Designing a minibinder against an ABM domain-containing protein from Saitozyma

This site asks one small protein to satisfy several kinds of chemistry at once. Charged side chains on the target's helices and loops need partners or water, while the methionine, tryptophan and alanines among them offer nonpolar surface to cover. Glycines leave stretches of backbone exposed. The binder meets this mixed surface with a four-stranded sheet and its loops.

Target sequence: MPSGFIVFASMRARPGRVRDIIDLLKSVVAASRSEKGTIQYQLAEGIDDPDEIRLWEEYASEEAFLSHKDSQYFQAFADSMGELIVAGSWRSEKYSLVEKI

Starting binder sequence: DPALEALVFRNLPDLVARAADEIRAEVGDVRVELVSASVREADGDRYAVVRLRLTHRDTGRRETVTAFIYVDDDARLVKIQVLL

Predicted starting complex, target first:
């Protein structure tokens, strides 16, 4: 089996916008559960800094991840993101799953 | 702001070329095609939201990415953020 495809993403909410981002991302998370190849999609905010948002995503393959990025839900999030997050704060890091327990 | 929007669209080919250079630095040799663009403003930041189609030269694989192209009052490039 090919290794799983892991994505860690982060962003910082603009002042007063963290609830808007979380609401929007909850809809992306909900839609992703019905997408083939999505294994996990987790959304969290910082305990000490609630404006710091983290995503942990696992896909069966890079192809599944790319398909998710083409979805209407992700595209809608991307279209709105500039007004909701601090400019330049989006970061996405990709990893191959090495060991599964 | 219609005036800023007009300047951004006039400069858009150069702005997209700059975004393409940043994409190639990260993901390698791709053909980059503009799909759509809109001009937005939030908290004093002025930017174009552009959707780009990437075609990987070595495999022919395609993907669509969104880029944020931040500009000043003269529609000159300040920063690019590509959602890769």
């Amino acid at each position: 089996m090919p290794s799983g495809f892991i994505v860690f993403a982060s962003m910082r909410a603009r002042p007063g916008r963290v609830r808007d981002i979380i609401d929007l991302l909850k809809s992306v998370v909900a839609a992703s559960r019905s997408e083939k190849g999505t294994i996990q999609y987790q959304l969290a905010e910082g305990i000490d800094d609630p404006d710091e948002i983290r995503l942990w995503e696992e896909y069966a393959s890079e192809e599944a991840f790319l398909s998710h990025k083409d979805s209407q839900y992700f595209q809608a999030f991307a279209d709105s993101m500039g007004e909701l997050i601090v400019a330049g704060s989006w970061r996405s890091e990709k990893y191959s799953l090495v060991e599964k327990i | 702001d219609p005036a800023l929007e007009a300047l951004v669209f006039r400069n858009l080919p150069d702005l997209v070329a700059r975004a393409a250079d940043e994409i190639r630095a990260e993901v390698g040799d791709v053909r980059v095609e503009l799909v759509s663009a809109s001009v937005r403003e939030a908290d004093g930041d002025r930017y174009a939201v552009v959707r780009l189609r990437l075609t990987h030269r070595d495999t022919g694989r395609r993907e669509t990415v969104t880029a944020f192209i931040y500009v000043d009052d003269d529609a000159r490039l300040v920063k690019i953020q590509v959602l890769l």

Every structure here is a prediction, and every effect on binding is computed from those models rather than measured. All mutations are in the binder. Each design is built from, and compared with, the best one so far, called the parent.

Design 1. What do R51K and V82A, in the second and fourth strands, do together? Result: Computed binding goes up, and this design becomes the parent. Lys51 keeps the arginine's hydrogen bond to target Gln75 and salt bridge to target Asp79, though it no longer lies against Gln75. Ala82 grazes target Trp90, where valine had no lasting contact. These small shifts do not explain the gain, and neither mutation can be credited alone.

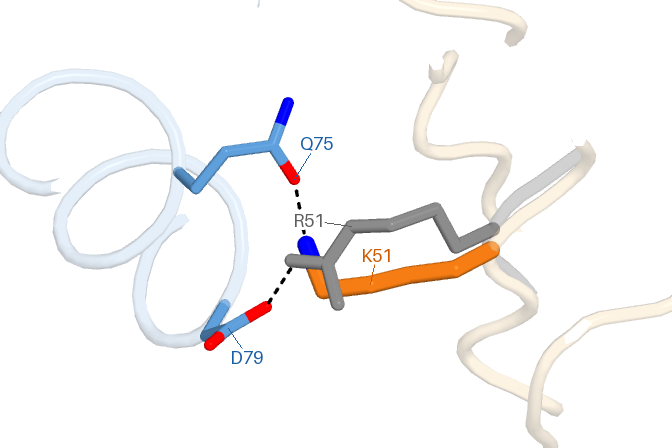
R51K beside target Gln75 and Asp79, with the old side chain in gray, the new one in orange and target residues in blue. Only one of the repeated predictions is pictured each time, with dashes for its possible hydrogen bonds; the text goes by what most predictions agree on, which may be fewer bonds.

Design 2. How does the complex respond to R53A in the second strand? Result: Computed binding stays about level, so the parent stands. Neither arginine nor alanine holds on to the target here, which suggests that this charge contributes little. Binder Gln81 loses its hydrogen bond to the backbone of target Gly88 without evident cost.

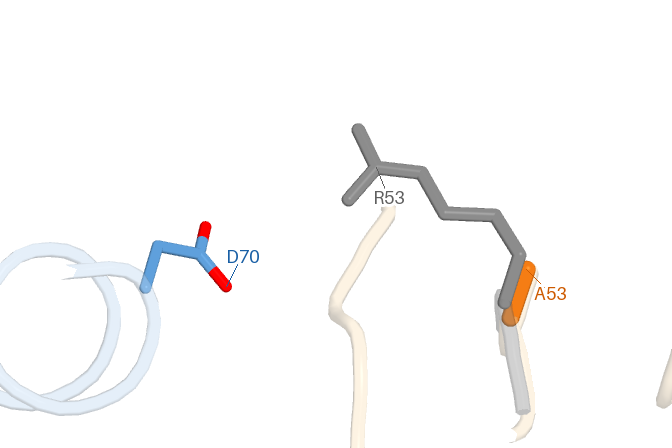
R53A, shown with target Asp70.

Design 3. What happens with L84A at the binder's C-terminus? Result: There is no real change in computed binding, and the mutation is dropped. Leu84 hydrogen-bonds to target Ser92 and Lys94 through its backbone, and Ala84 retains the bond to Lys94. Backbone bonding needs no particular side chain, which probably explains the tolerance.

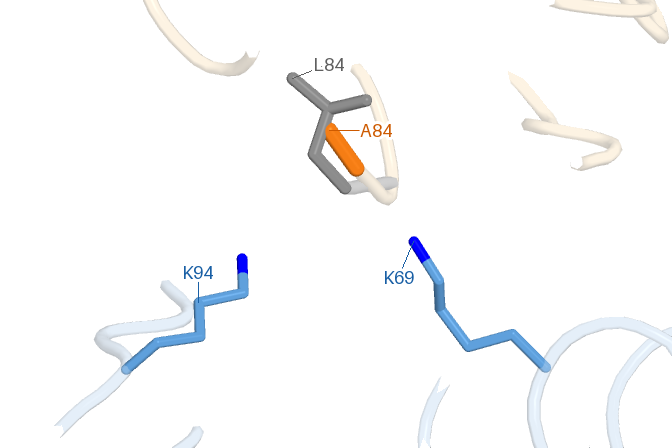
L84A, shown with target Lys69 and Lys94.

Design 4. What about L83R, in the same terminal segment? Result: Computed binding goes down sharply, and the parent is kept. Leu83 nestles against target Ala78, Met81 and Trp90, whereas the arginine design cannot be placed reliably on the target. The likely reason is that this nonpolar patch fits leucine closely and offers nothing to compensate a buried charge.

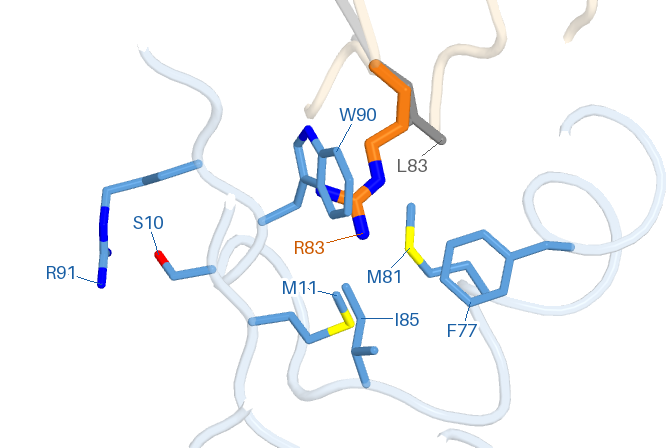
L83R laid onto the parent's pose, among target residues including Phe77, Met81, Ile85 and Trp90.

Design 5. Does E26D, in the first helix, make a difference? Result: Computed binding hardly moves, and the parent remains. Glu26 only brushes target Lys94, and the shorter aspartate loses that touch. Binder Gln81 again gives up its bond to target Gly88. Opposite charges that scarcely meet seem to be worth little.

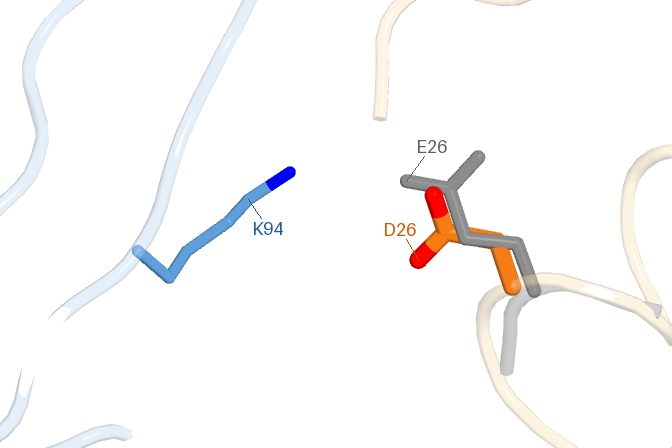
E26D, shown with target Lys94.

Design 6. What follows from pairing D43E in a loop with Y47T in the second strand? Result: Computed binding goes down a long way, so both are discarded. Glu43 still touches target Arg14 but lacks the aspartate's salt bridge. Thr47 loses the tyrosine's contact with target Gly82 and its hydrogen bonds to the backbone of Gly82 and Glu83. Hydrogen bonds from binder Ala42, Gln81 and Leu84 to target Arg14, Gly88 and Ser92, respectively, also vanish. The interface appears to loosen broadly, though the blame cannot be divided.

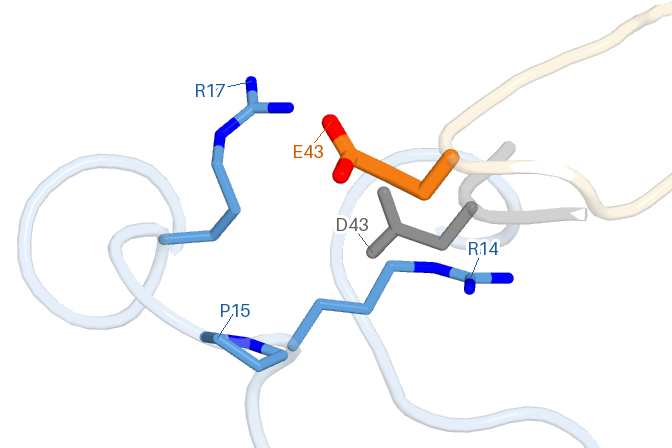
D43E, shown with target Arg14, Pro15 and Arg17.

Design 7. What is the effect of R62A in the third strand? Result: Computed binding is essentially unchanged, as is the choice of parent. Arg62 has only a glancing contact with target Asp70, which alanine lacks, so it is probably peripheral. Elsewhere, binder Asp43 stops resting against target Arg14, and binder Gln81 loses its bond to target Gly88.

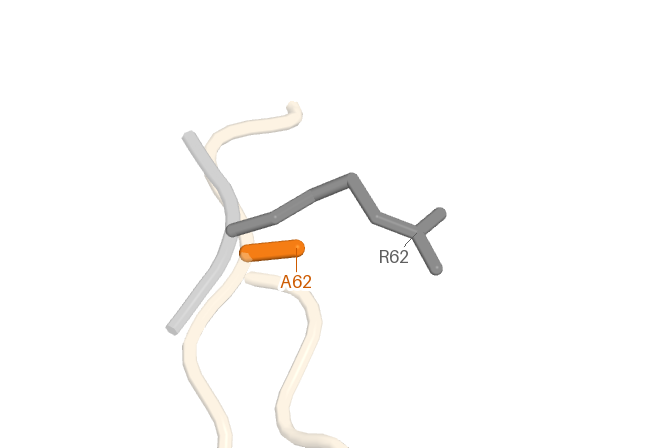
R62A, with no target residue near enough to be drawn.

Design 8. How does K79L, in the fourth strand, fare? Result: Computed binding goes up, making this the new parent. Lys79 merely skims target Ala87 and Gly88, while Leu79 settles against Ala87. These loop residues offer no charged partner for lysine, so the gain plausibly comes from a compact nonpolar side chain covering the alanine's methyl group.

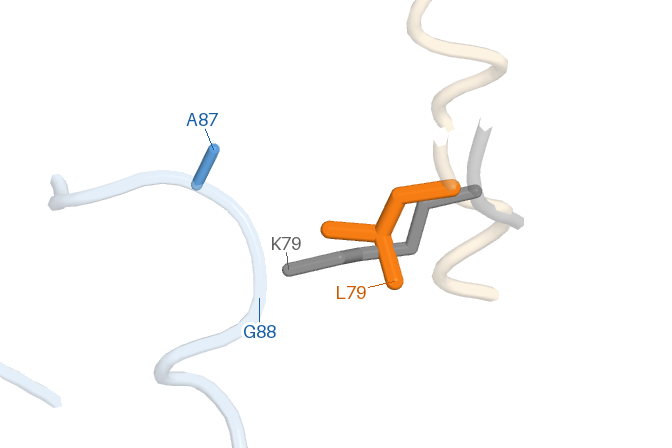
K79L, shown with target Ala87 and Gly88.

Design 9. Does the loop mutation A75G matter? Result: Computed binding holds steady, and the glycine is not adopted. Neither residue makes lasting contact with the target, and any added flexibility in the binder's loop has no apparent effect.

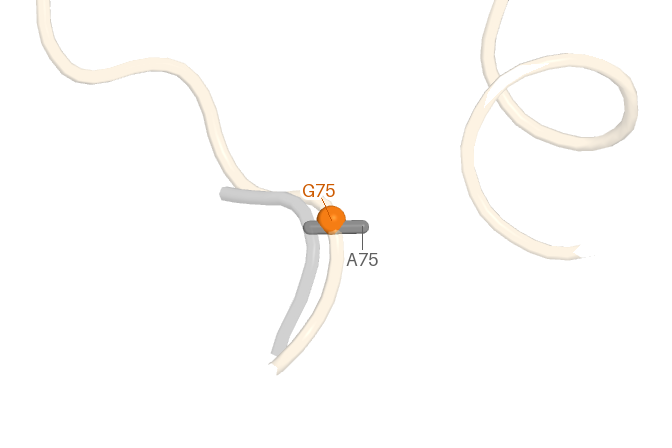
A75G, with no target residue within drawing range.

Design 10. What if D43L is combined with L79F? Result: Computed binding goes down, and the parent stays. Leu43 lies against target Arg14 but cannot form the aspartate's salt bridge. Phe79 keeps the contact with target Ala87 and extends to Gly88. The lost charge pair is a plausible cause, although the larger ring may also fit poorly.

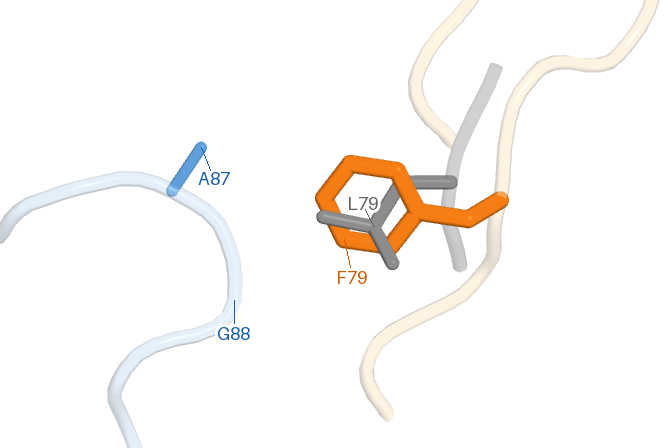
L79F, shown with target Ala87 and Gly88.

Design 11. What does V49H do in the second strand? Result: Computed binding goes up, and His49 is carried into the new parent. Valine has no lasting contact with the target, but histidine reaches target Asp79. Binder Arg40 also gains a hydrogen bond to that residue's backbone. A longer, polar ring probably fills space beside the acidic side chain without leaving it against a purely oily surface.

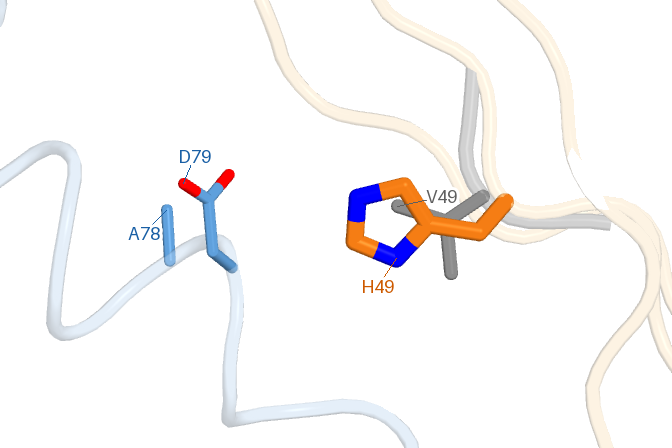
V49H, shown with target Ala78 and Asp79.

Design 12. How do F68Y and Q81Y, in the third and fourth strands, work out? Result: Computed binding goes down, and neither is kept. Tyr68 preserves the phenylalanine's contacts with target Met81 and Gly82 and adds hydrogen bonds to the backbone of Ala78 and Gly82. Tyr81 touches target Met81, Ala87, Gly88 and Trp90, but forfeits the glutamine's hydrogen bonds to the backbone of Gly88, Ser89 and Trp90. Binder Tyr47 also loses its bond to target Glu83. The lost bonds may outweigh the new contacts, but neither mutation is tested alone.

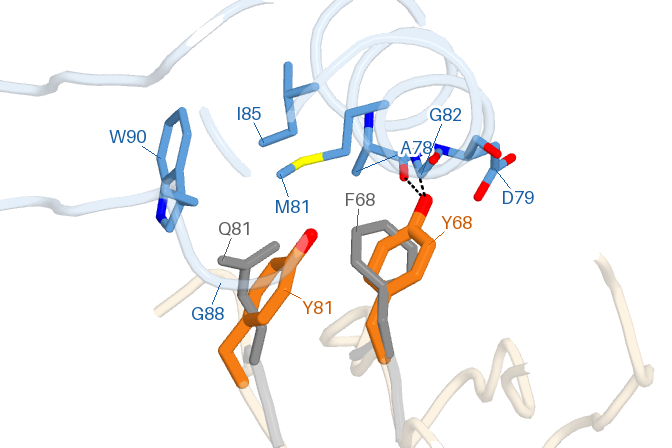
Q81Y and F68Y, shown with target residues including Ala78, Met81, Gly82, Gly88 and Trp90.

Design 13. What comes of Y70W in the third strand? Result: Computed binding goes down, leaving the parent in place. Tyr70 rests on target Ala87, and tryptophan touches both Ala87 and Gly82. The contacts alone do not explain the loss; the bulkier ring may simply match this surface less well.

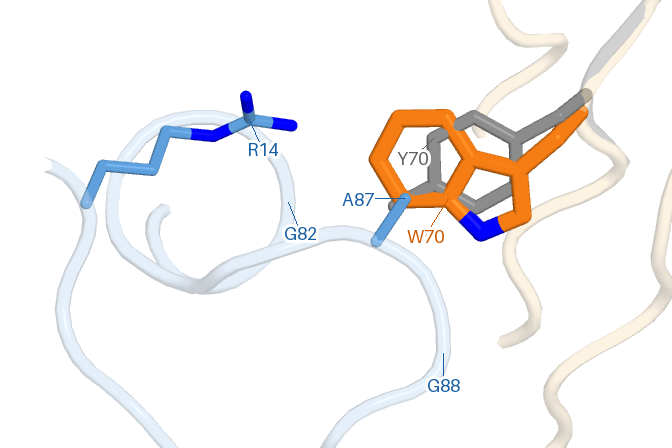
Y70W, shown with target Arg14, Gly82, Ala87 and Gly88.

Design 14. And Y47L together with L83F? Result: A large drop in computed binding rules the pair out. Leu47 still meets target Gly82 but has no hydroxyl to bond with the backbone of target Glu83. Phe83 keeps target Met81 and Trp90 but loses the leucine's contact with Ala78. Either change could be responsible: one removes a polar anchor, and the other puts a flat ring where a branched side chain sat.

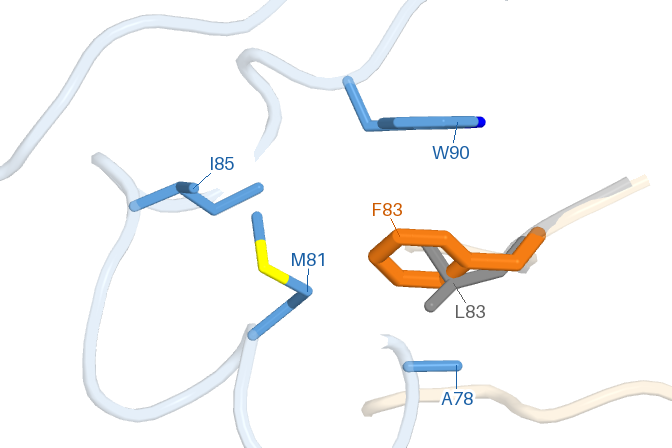
L83F, shown with target Ala78, Met81, Ile85 and Trp90.

Design 15. How does Y70V compare with the parent? Result: Computed binding goes down, so Tyr70 stays. Valine only just reaches target Ala87, on which the tyrosine rests fully. Since both a larger and a smaller residue do worse, this position seems to favor tyrosine's particular size and shape.

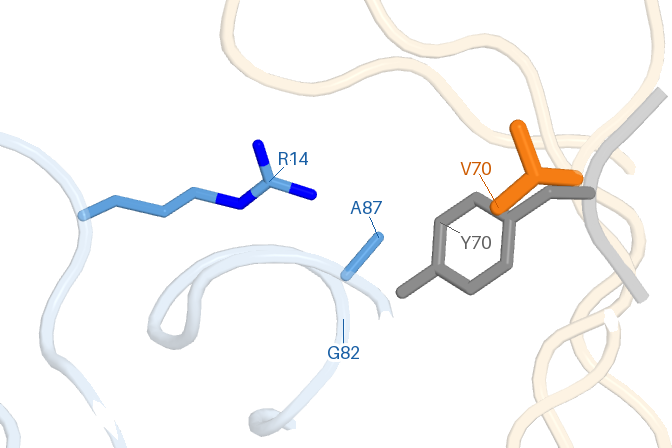
Y70V, shown with target Arg14, Gly82 and Ala87.

Design 16. What changes with R40M in the first strand? Result: Computed binding is much the same, and the parent is retained. Methionine gives up the arginine's hydrogen bond to the backbone of target Asp79 and lightly touches target Glu83. That bond therefore seems dispensable, and is unlikely to be the whole explanation for the gain from His49.

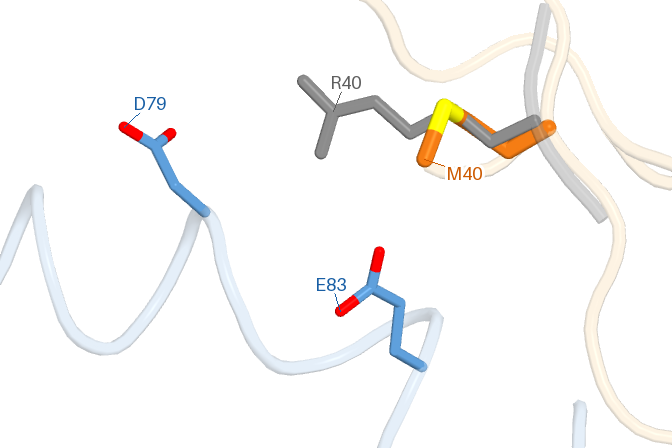
R40M, shown with target Asp79 and Glu83.

Design 17. What do K51T and E63Y, in the second and third strands, bring? Result: Computed binding comes out about even, so neither is adopted. Thr51 loses the lysine's links to target Gln75 and Asp79. Tyr63 trades a salt bridge with target Lys69 for contact with target Leu66. Meanwhile, binder Arg53 forms a salt bridge with target Asp70, and binder Thr64 gains a backbone hydrogen bond to Asp70 and contact with Gln75. The new interactions may offset the lost ones.

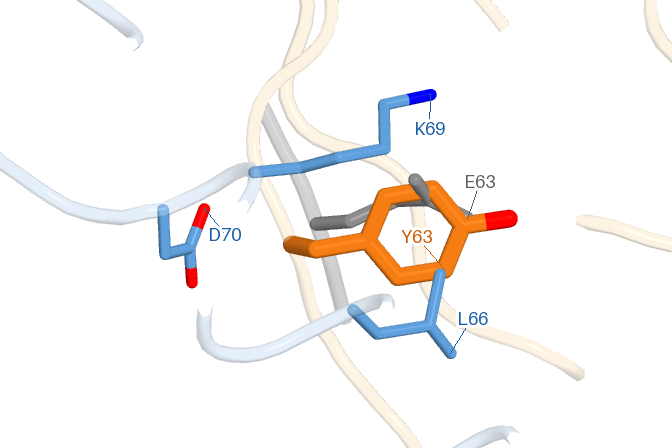
E63Y, shown with target Leu66, Lys69 and Asp70.

Design 18. What happens when Y70W is joined by L84F? Result: Computed binding goes down steeply, and the parent stands. Trp70 again touches target Gly82 as well as Ala87. Phe84 loses the leucine's backbone hydrogen bonds to target Lys69 and Lys94, and only skims those residues, Trp90 and Ser92. The drop exceeds that of Y70W alone, suggesting that the ring adds harm by displacing the terminal backbone.

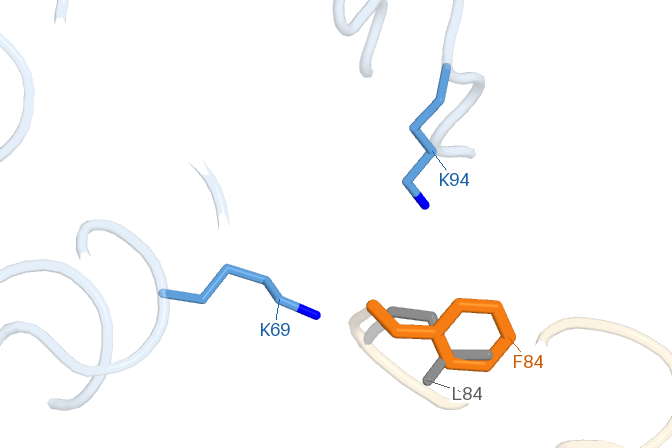
L84F, shown with target Lys69 and Lys94.

Design 19. What is the outcome of D43Y with L79H? Result: Computed binding goes down, and both are set aside. Tyr43 lies against target Arg14 and Pro15 and hydrogen-bonds to the Pro15 backbone, but the salt bridge is gone. Neighboring binder Ala42 loses its backbone bond to Arg14 and its contacts with Arg14 and target Glu83. His79 leaves target Ala87 and only grazes Gly88. Both sites give something up, so either may contribute.

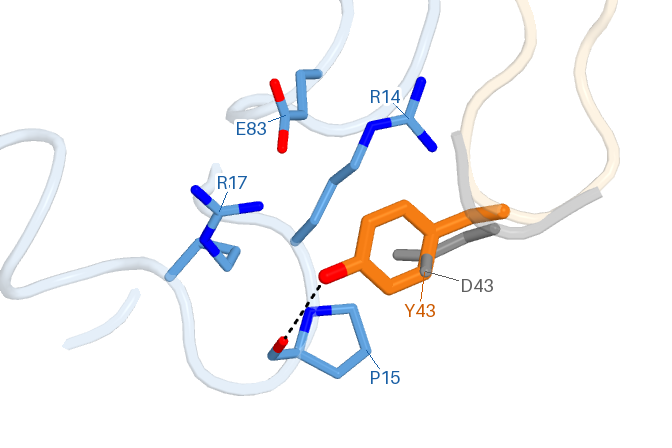
D43Y, shown with target Arg14, Pro15, Arg17 and Glu83.

The best design overall is Design 11, which carries R51K, V82A, K79L and V49H. Its computed binding is far above that of the starting binder, and its interface is predicted with confidence.

Final binder sequence: DPALEALVFRNLPDLVARAADEIRAEVGDVRVELVSASVREADGDRYAHVKLRLTHRDTGRRETVTAFIYVDDDARLVLIQALL

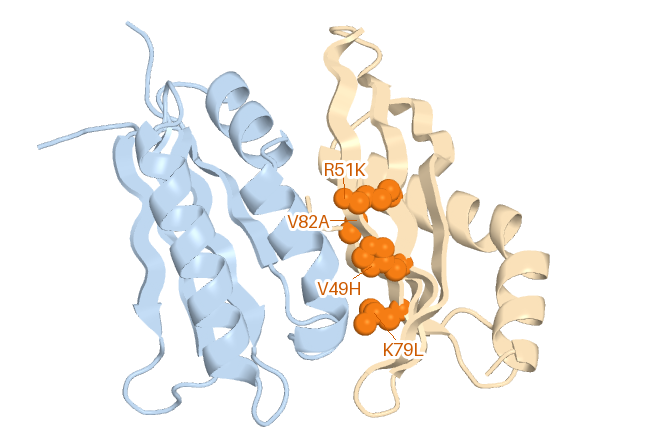
The whole final complex, with the target in pale blue, the binder in pale orange and side chains that differ from the start as orange spheres.

So what does this target want from a binder? The predictions favor closely fitted side chains over its nonpolar surface: binder Leu83 against target Ala78, Met81 and Trp90, Phe68 against target Met81 and Gly82, and Tyr70 and Leu79 against target Ala87. They also favor histidine at binder position 49, beside target Asp79.

Around these contacts, the models favor specific polar partners. Binder Asp43 and Asp45 pair with target Arg14, Tyr47 bonds to the backbone of target Glu83, and Gln81 bonds to the target backbone from Gly88 to Trp90. The case for Asp43, Tyr47, Phe68 and Gln81 rests on paired mutations, and Asp45 is never varied. Binder positions 26, 40, 53, 62 and 75 tolerate the substitutions tried, as do 51 and 63 when changed together, and position 84 accepts alanine.

The predictions argue against arginine at binder position 83, tryptophan or valine at 70, and probably a bulky ring at 84 or the loss of the salt bridge at 43. Touching more of the target is not enough: in these models, extra contact does not help when it comes with a poorer fit or broken polar bonds.